Scientist: How does a binder cover exposed hydrophobic side chains while also satisfying the charged and polar groups among them? That is the problem at this largely helical site on a Fido domain-containing protein from a Poribacteria bacterium.

The target sequence is: MENVRQHIRYLTIENILVVAEDHVGNYEIIKESQLHYLIEAVGAKFGDTELFPTLFQKAAVYAHHIITGHVFLDGNKRIGMHSALLFLALNDCSFQSDINDSIIELGLKIANGSMTDIDAIADHIQQWVLT

The starting design, an 85-residue minibinder, is: MNEKLKKKLLERMRKRLKGLPESTQEISLEVVDKGLDGYGDEDSEDTNNFILSFGKIEIIQYFKKTGKLSEEEFDNLVDVAYKDQ

A model of the two together, with the target as the first chain:
Amino acid sequence: MENVRQHIRYLTIENILVVAEDHVGNYEIIKESQLHYLIEAVGAKFGDTELFPTLFQKAAVYAHHIITGHVFLDGNKRIGMHSALLFLALNDCSFQSDINDSIIELGLKIANGSMTDIDAIADHIQQWVLT
Amino acid sequence: MNEKLKKKLLERMRKRLKGLPESTQEISLEVVDKGLDGYGDEDSEDTNNFILSFGKIEIIQYFKKTGKLSEEEFDNLVDVAYKDQ
């Protein structure tokens, strides 16, 4: 009966760096402090209340922060989006097999500022999940 | 996907999976092989990188869903796939 308190597997910085290597090879971090901030921010609380209580909101934070924080020299859209997918996969989510174009489109909207709301980003990501 | 491109991508995935037990590697490559059927014949660096990155996600989902690995074995899978070994 502890459905509200669950074990969530958060990404480590090393997990995100391997995603970076997968997409851009010789990646370069230009704002390393933003990675450290992100690792703490995704599980952040105000009092006893999580700022991002759902898995999909947490995934959206990974994507949004990496993309808009300009963490890497190159590949922030791909790295941010795939870090969000990795986080969900580690937490029992499964994805449709035909979401590549949707991933690219959402990453572009986050990067160009036409989608900035974490809840809206989370809702789009949730549409990709089978369960 | 045409056979030449499929062989290329599976070999790249095999290199990324070095460090896993051989049986886990074989199952993982079968999962990725099946997933490759959902893609076309475009052979570009960006598309190939996406496919292989998503292939690692498919492997994670498979083992999580089927329960074929113990927690320790699954953690090792994630470590090999997503940490510097």

Colleague: The structures and binding effects we discuss are all computed predictions, with no measurements behind them. Each step makes one edit to the binder and compares it with the baseline, the best design so far.

Scientist: Binder Y82, in helix 4, lies against target N15, V18, V19 and L86, and its backbone hydrogen-bonds to N15. True or false: Y82->N would favor binding.

Colleague: False; it is predicted to disfavor binding. No reliable bound arrangement emerges. Asparagine is probably too small and polar to cover this mostly hydrophobic patch.

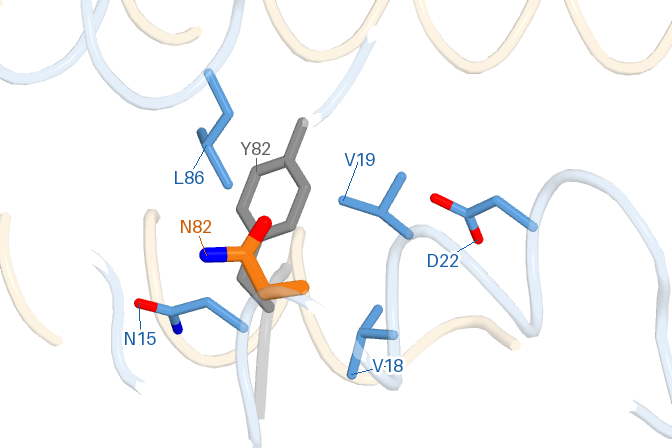
Y82->N overlaid on the earlier pose, with the old side chain gray, the new one orange, and target N15, V18, V19, D22 and L86 blue. In every panel, a dashed line is a polar contact in that particular model; the text goes by what most predictions agree on, which may be fewer bonds.

Scientist: Binder I60, in helix 3, rests on target A89 and L90. Would I60->L hurt the binder's grip?

Colleague: Yes, predicted binding weakens sharply, and the binder's placement becomes uncertain. Leucine is similarly hydrophobic but branches farther from the backbone, so shape seems to matter here.

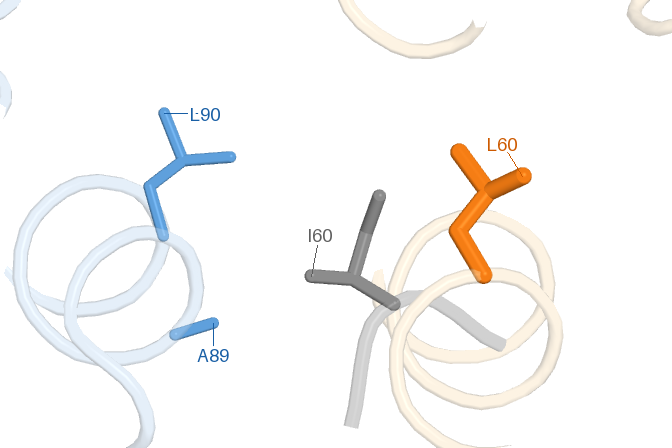
I60->L beside target A89 and L90.

Scientist: Binder K83, at the end of helix 4, touches target E14. Is it correct that K83->Y outperforms the baseline?

Colleague: Incorrect; it is predicted to underperform badly, with no dependable pose. A flexible, positive side chain may suit the neighboring glutamate better than a bulky ring.

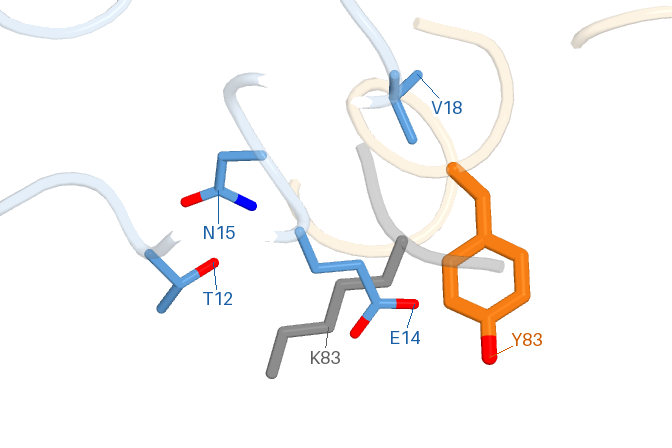
K83->Y overlaid on the earlier pose, near target T12, E14, N15 and V18.

Scientist: Back to binder Y82, on the target patch around V19 and L86. Does Y82->F improve binding?

Colleague: No, it makes predicted binding worse and leaves the docking unsettled. Only the hydroxyl is removed, which suggests that it contributes, although the contacts don't show how: the hydrogen bond to target N15 uses the binder's backbone.

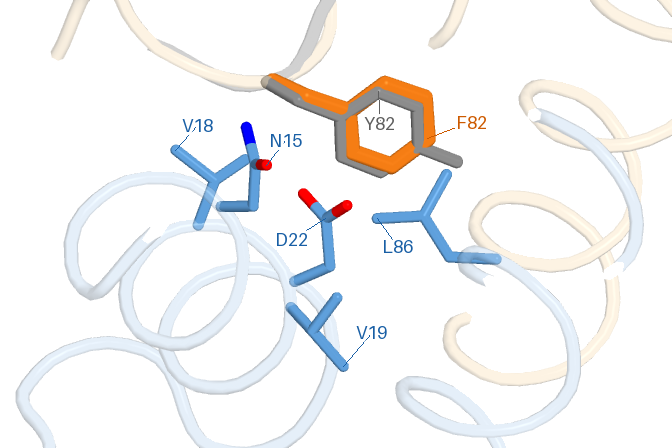
Y82->F among target N15, V18, V19, D22 and L86.

Scientist: Is I60->D, replacing the isoleucine on target A89 and L90, something I'd regret ordering?

Colleague: Probably; computed binding gets much worse, and no convincing complex forms. Burying a carboxylate against nonpolar residues likely strips away its water without supplying a partner.

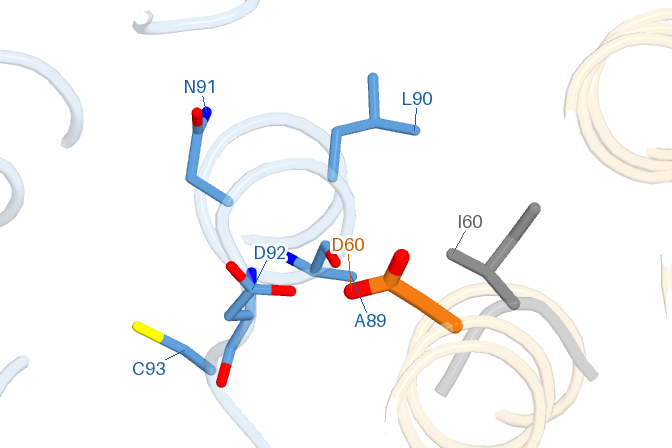
I60->D overlaid on the earlier pose, beside target A89, L90 and D92.

Scientist: Binder R16, in helix 1, forms a salt bridge with target D22. True or false: R16->K would favor binding.

Colleague: True, as predicted, and K16 enters the baseline. Lysine keeps the bridge. Binder S53 gains packing on target H82, and binder I57 on target L86. Meanwhile binder Q61 loses its hydrogen bond to the target F95 backbone, and binder Y82 leaves target V18. The smaller charged group may let helix 3 settle differently.

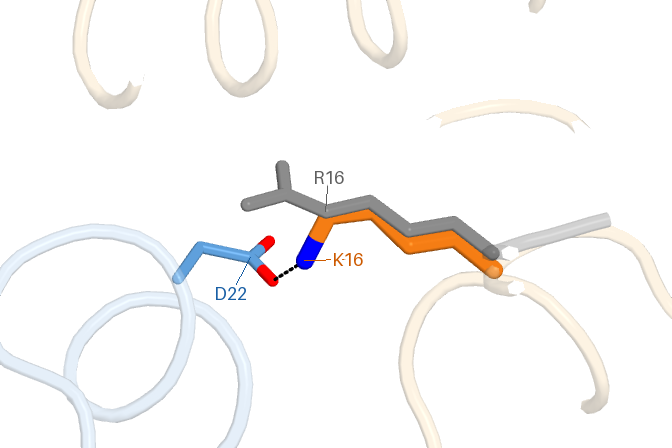
R16->K next to target D22.

Scientist: Would K16->T, replacing the lysine paired with target D22, hurt the grip?

Colleague: No, predicted binding holds about steady, so the baseline keeps lysine. Threonine makes no lasting target contact; binder Y82 regains target V18, while binder I57 loses target L86. The salt bridge appears dispensable.

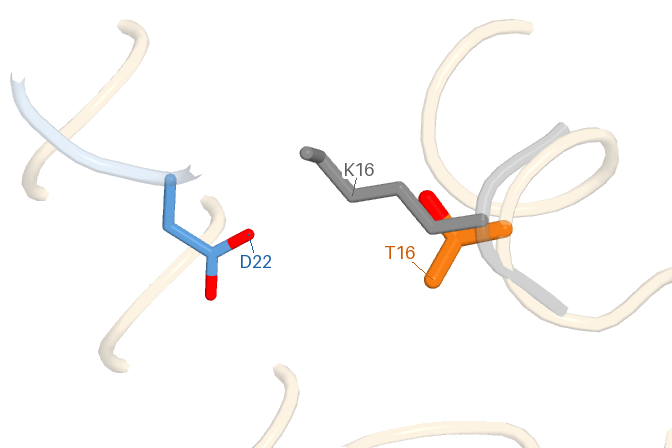
K16->T with target D22.

Scientist: Binder Q61, in helix 3, lies against target S94 and F95. Is it correct that Q61->L outperforms the baseline?

Colleague: Incorrect; modelled binding falls far below it, and the binder has no clear placement. Glutamine's amide may be needed beside the target loop's backbone, where leucine cannot offer a side-chain hydrogen bond.

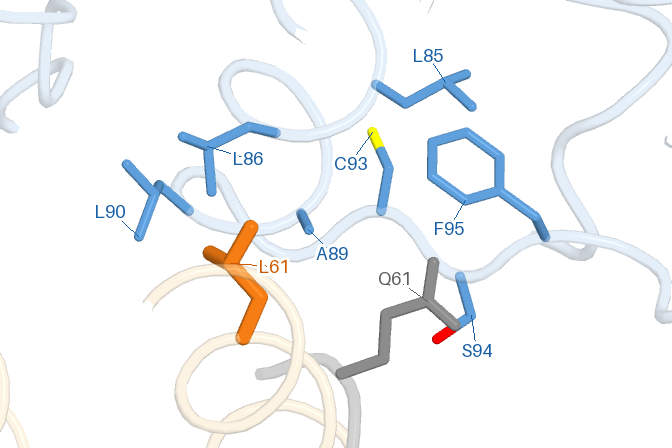
Q61->L overlaid on the earlier pose, near target A89, C93, S94 and F95.

Scientist: Binder F74, in helix 4, leans on target L90. Does F74->V improve binding?

Colleague: No, it makes expected binding much worse, without a trustworthy pose. Valine is hydrophobic too, but probably too short to fill the ring's space.

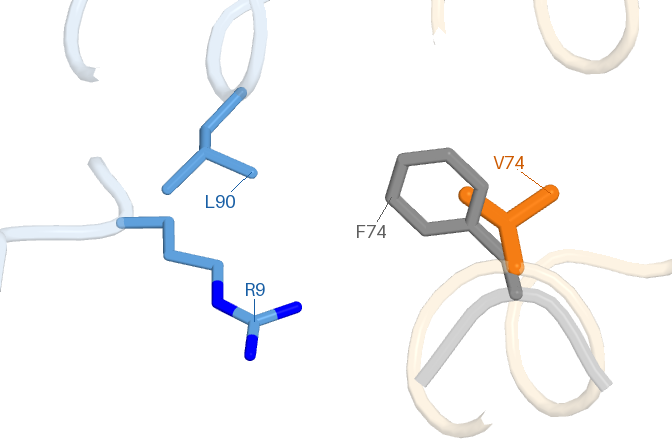
F74->V near target R9 and L90.

Scientist: Binder N49, in helix 3, touches target H23 and hydrogen-bonds to its backbone. Would I regret ordering N49->S?

Colleague: No, predicted binding improves greatly, and S49 joins K16 in the baseline. Serine only grazes target D22 and H23, while binder K64 gains packing on target L90 and a hydrogen bond to its backbone. A smaller residue may let the whole helix seat better, outweighing the lost bond.

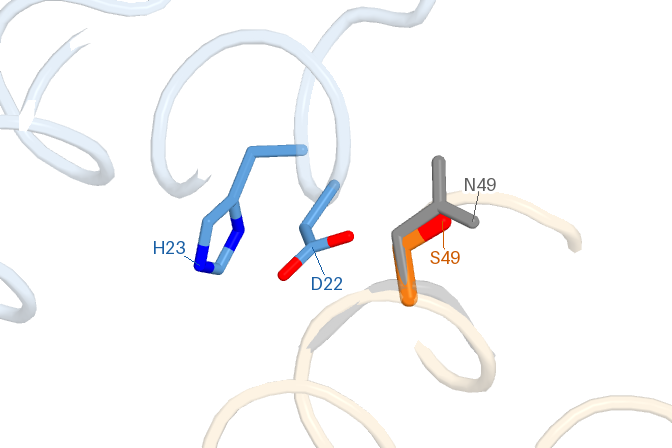
N49->S beside target D22 and H23.

Scientist: Binder V78, in helix 4, sits against target R9 and L90. True or false: V78->E would favor binding.

Colleague: False; it strongly disfavors binding in the prediction. The binder adopts a different pose, where the glutamate has no stable target contact. Placing a charge beside the leucine presumably costs more than pairing with the arginine could repay.

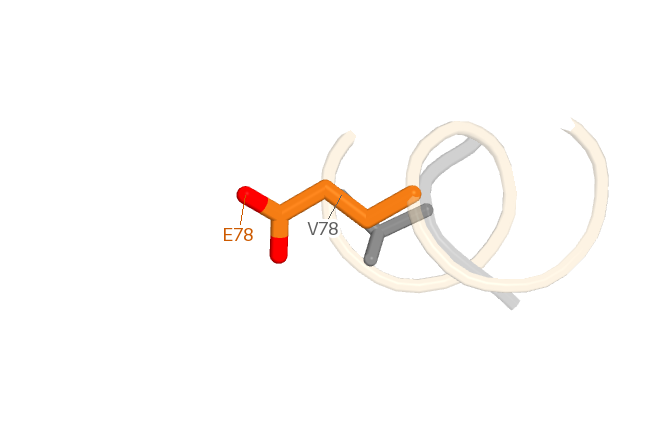
V78->E with the old binder overlaid on the new pose and no target residue near enough to draw.

Scientist: Binder D84, in the tail after helix 4, has no persistent target contact in this baseline. Would D84->P hurt the grip?

Colleague: No, binding is expected to hold steady, and D84 stays. Proline touches target E14 and V18, but extra contact at this edge seems to add little.

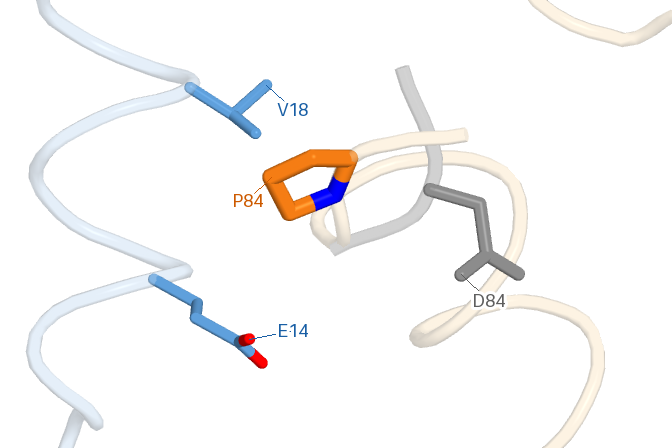
D84->P beside target E14 and V18.

Scientist: Binder F54, in helix 3, nestles against target L85, F95 and I99. Is it correct that F54->W outperforms the baseline?

Colleague: Incorrect; predicted performance is on par, so the baseline stands. Tryptophan keeps those contacts, adds target H82 and I103, and hydrogen-bonds to target N100. However, binder Y39 loses its bond and packing with N100, and binder F50 loses I103. The gains and losses may cancel.

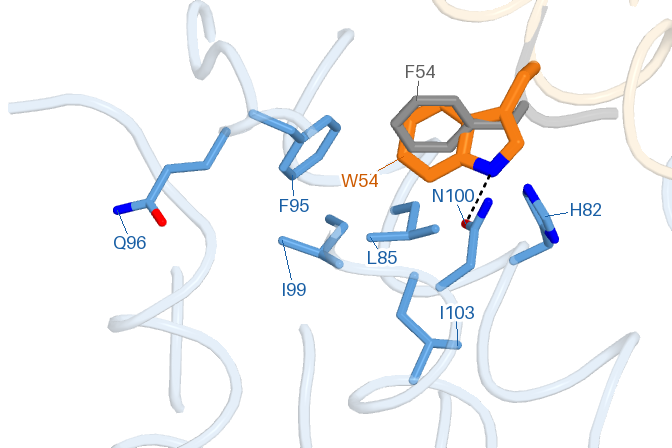
F54->W among target H82, L85, F95, I99, N100 and I103.

Scientist: Binder S53, in helix 3, fits against target H23 and H82 and hydrogen-bonds to both. Does S53->Y improve binding?

Colleague: No, computed binding is far worse, with no well-defined complex. Tyrosine also carries a hydroxyl, but its ring probably cannot fit by the histidines.

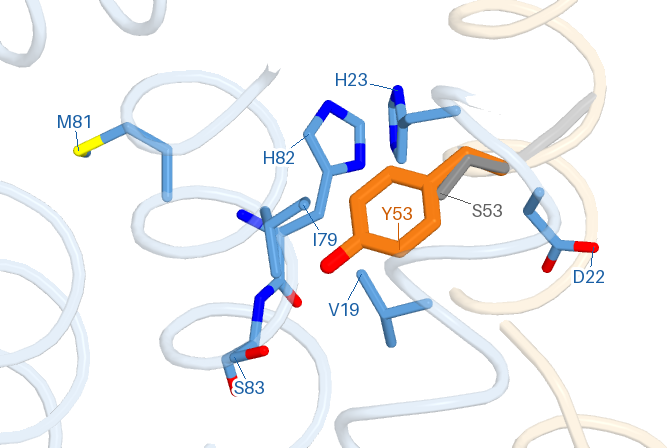
S53->Y overlaid on the earlier pose, near target V19, D22, H23 and H82.

Scientist: Would I regret ordering F54->V, replacing the ring on target L85, F95 and I99?

Colleague: Probably; predicted binding drops steeply. Valine merely brushes target H82. Binder Y39 and F50 lose packing on target N100 and I103, respectively, though binder S49 gains a hydrogen bond to the target D22 backbone. The short side chain likely leaves a gap.

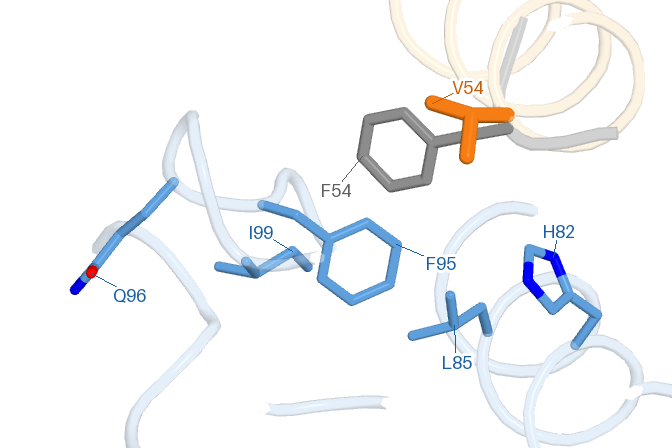
F54->V near target H82, L85, F95 and I99.

Scientist: Binder K16 still pairs with target D22. True or false: with binder S49 present, K16->R would favor binding.

Colleague: False; it is predicted to disfavor binding heavily. The bridge persists, but binder Y39 loses its bond and packing with target N100, and binder K64 loses packing on target L90. Since threonine is tolerated in the earlier baseline, arginine's bulkier end may be nudging the binder out of position.

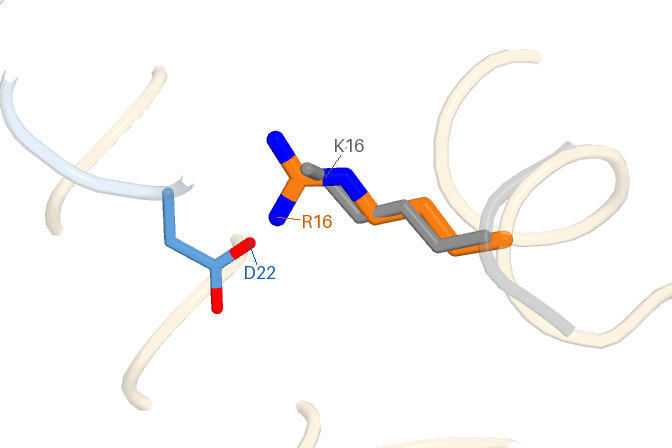
K16->R next to target D22.

Scientist: Binder Y82 now covers target N15, V19 and L86, keeping its backbone bond to N15. Would Y82->N hurt this baseline's grip?

Colleague: Yes, modelled binding weakens greatly, and the pose is again uncertain. The improvements elsewhere apparently cannot replace the tyrosine's packing.

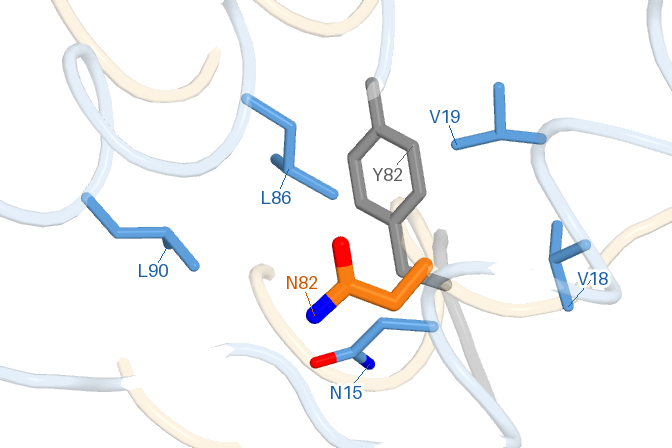
Y82->N overlaid on the earlier pose, with target N15, V18, V19, L86 and L90.

Scientist: Binder F54 still rests on target L85, F95 and I99. Is it correct that F54->R outperforms the baseline?

Colleague: Correct; it is predicted to bind better, and R54 is carried forward. Arginine lies along target H82 and I99 and hydrogen-bonds to target N100. Binder Y39, Q61 and K64 lose packing on target N100, S94 and L90, respectively. A long, flexible chain with a polar tip may suit this mixed surface. Tryptophan also bonds to N100 without a net gain, so that bond alone is an incomplete explanation.

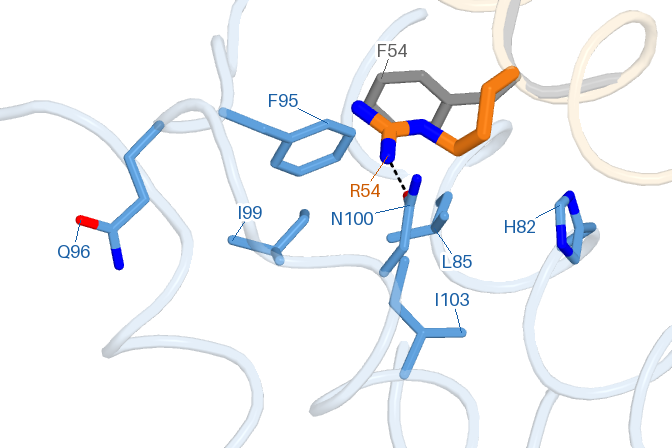
F54->R among target H82, L85, F95, I99 and N100.

Scientist: Binder F74 still contacts target L90. Does F74->Q improve binding?

Colleague: No, it makes predicted binding far worse. Glutamine finds no consistent target partner, although binder K64 gains packing on target A89 and L90. Together with the valine result, this suggests that the position needs both size and hydrophobicity.

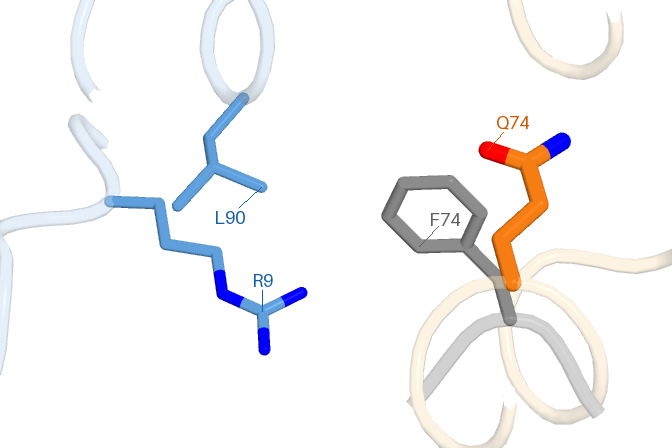
F74->Q near target R9 and L90.

Scientist: Which variant ranks highest overall?

Colleague: The one carrying R16->K, N49->S and F54->R. It has a confidently modelled interface and is predicted to bind far better than the start.

Its sequence is: MNEKLKKKLLERMRKKLKGLPESTQEISLEVVDKGLDGYGDEDSEDTNSFILSRGKIEIIQYFKKTGKLSEEEFDNLVDVAYKDQ

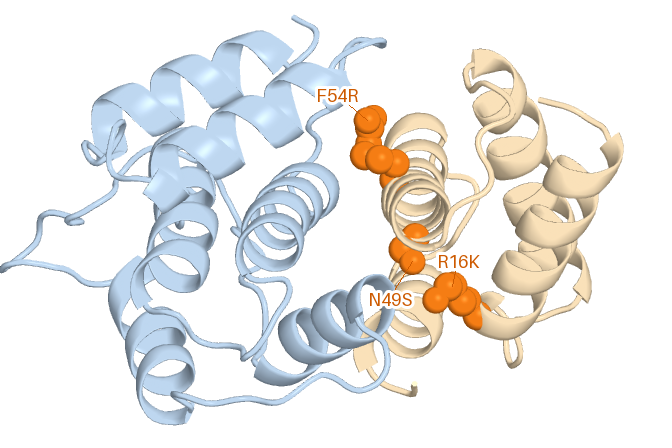
The final complex, with the target pale blue, the binder pale orange, and side chains that differ from the start as orange spheres.

Scientist: So what does this target want from a binder?

Colleague: The predictions favor an interface carried by binder helices 3 and 4. Around target L90, they favor nonpolar residues of particular shapes: binder I60, F74 and V78. They prefer binder Y82 over the target's V19 and L86 patch, and the amide of binder Q61 beside the loop bearing target F95. Near target H23 and H82, they favor small serines at binder positions 49 and 53. Binder position 54 needs reach, with arginine ranking above the aromatics, while position 16 does better with lysine than arginine and tolerates threonine.

They argue against acidic residues at binder positions 60 and 78, tyrosine at 53 or 83, and smaller side chains at 54, 74 or 82. Even conservative edits such as I60->L and Y82->F lower predicted binding, and added contacts do not necessarily raise it.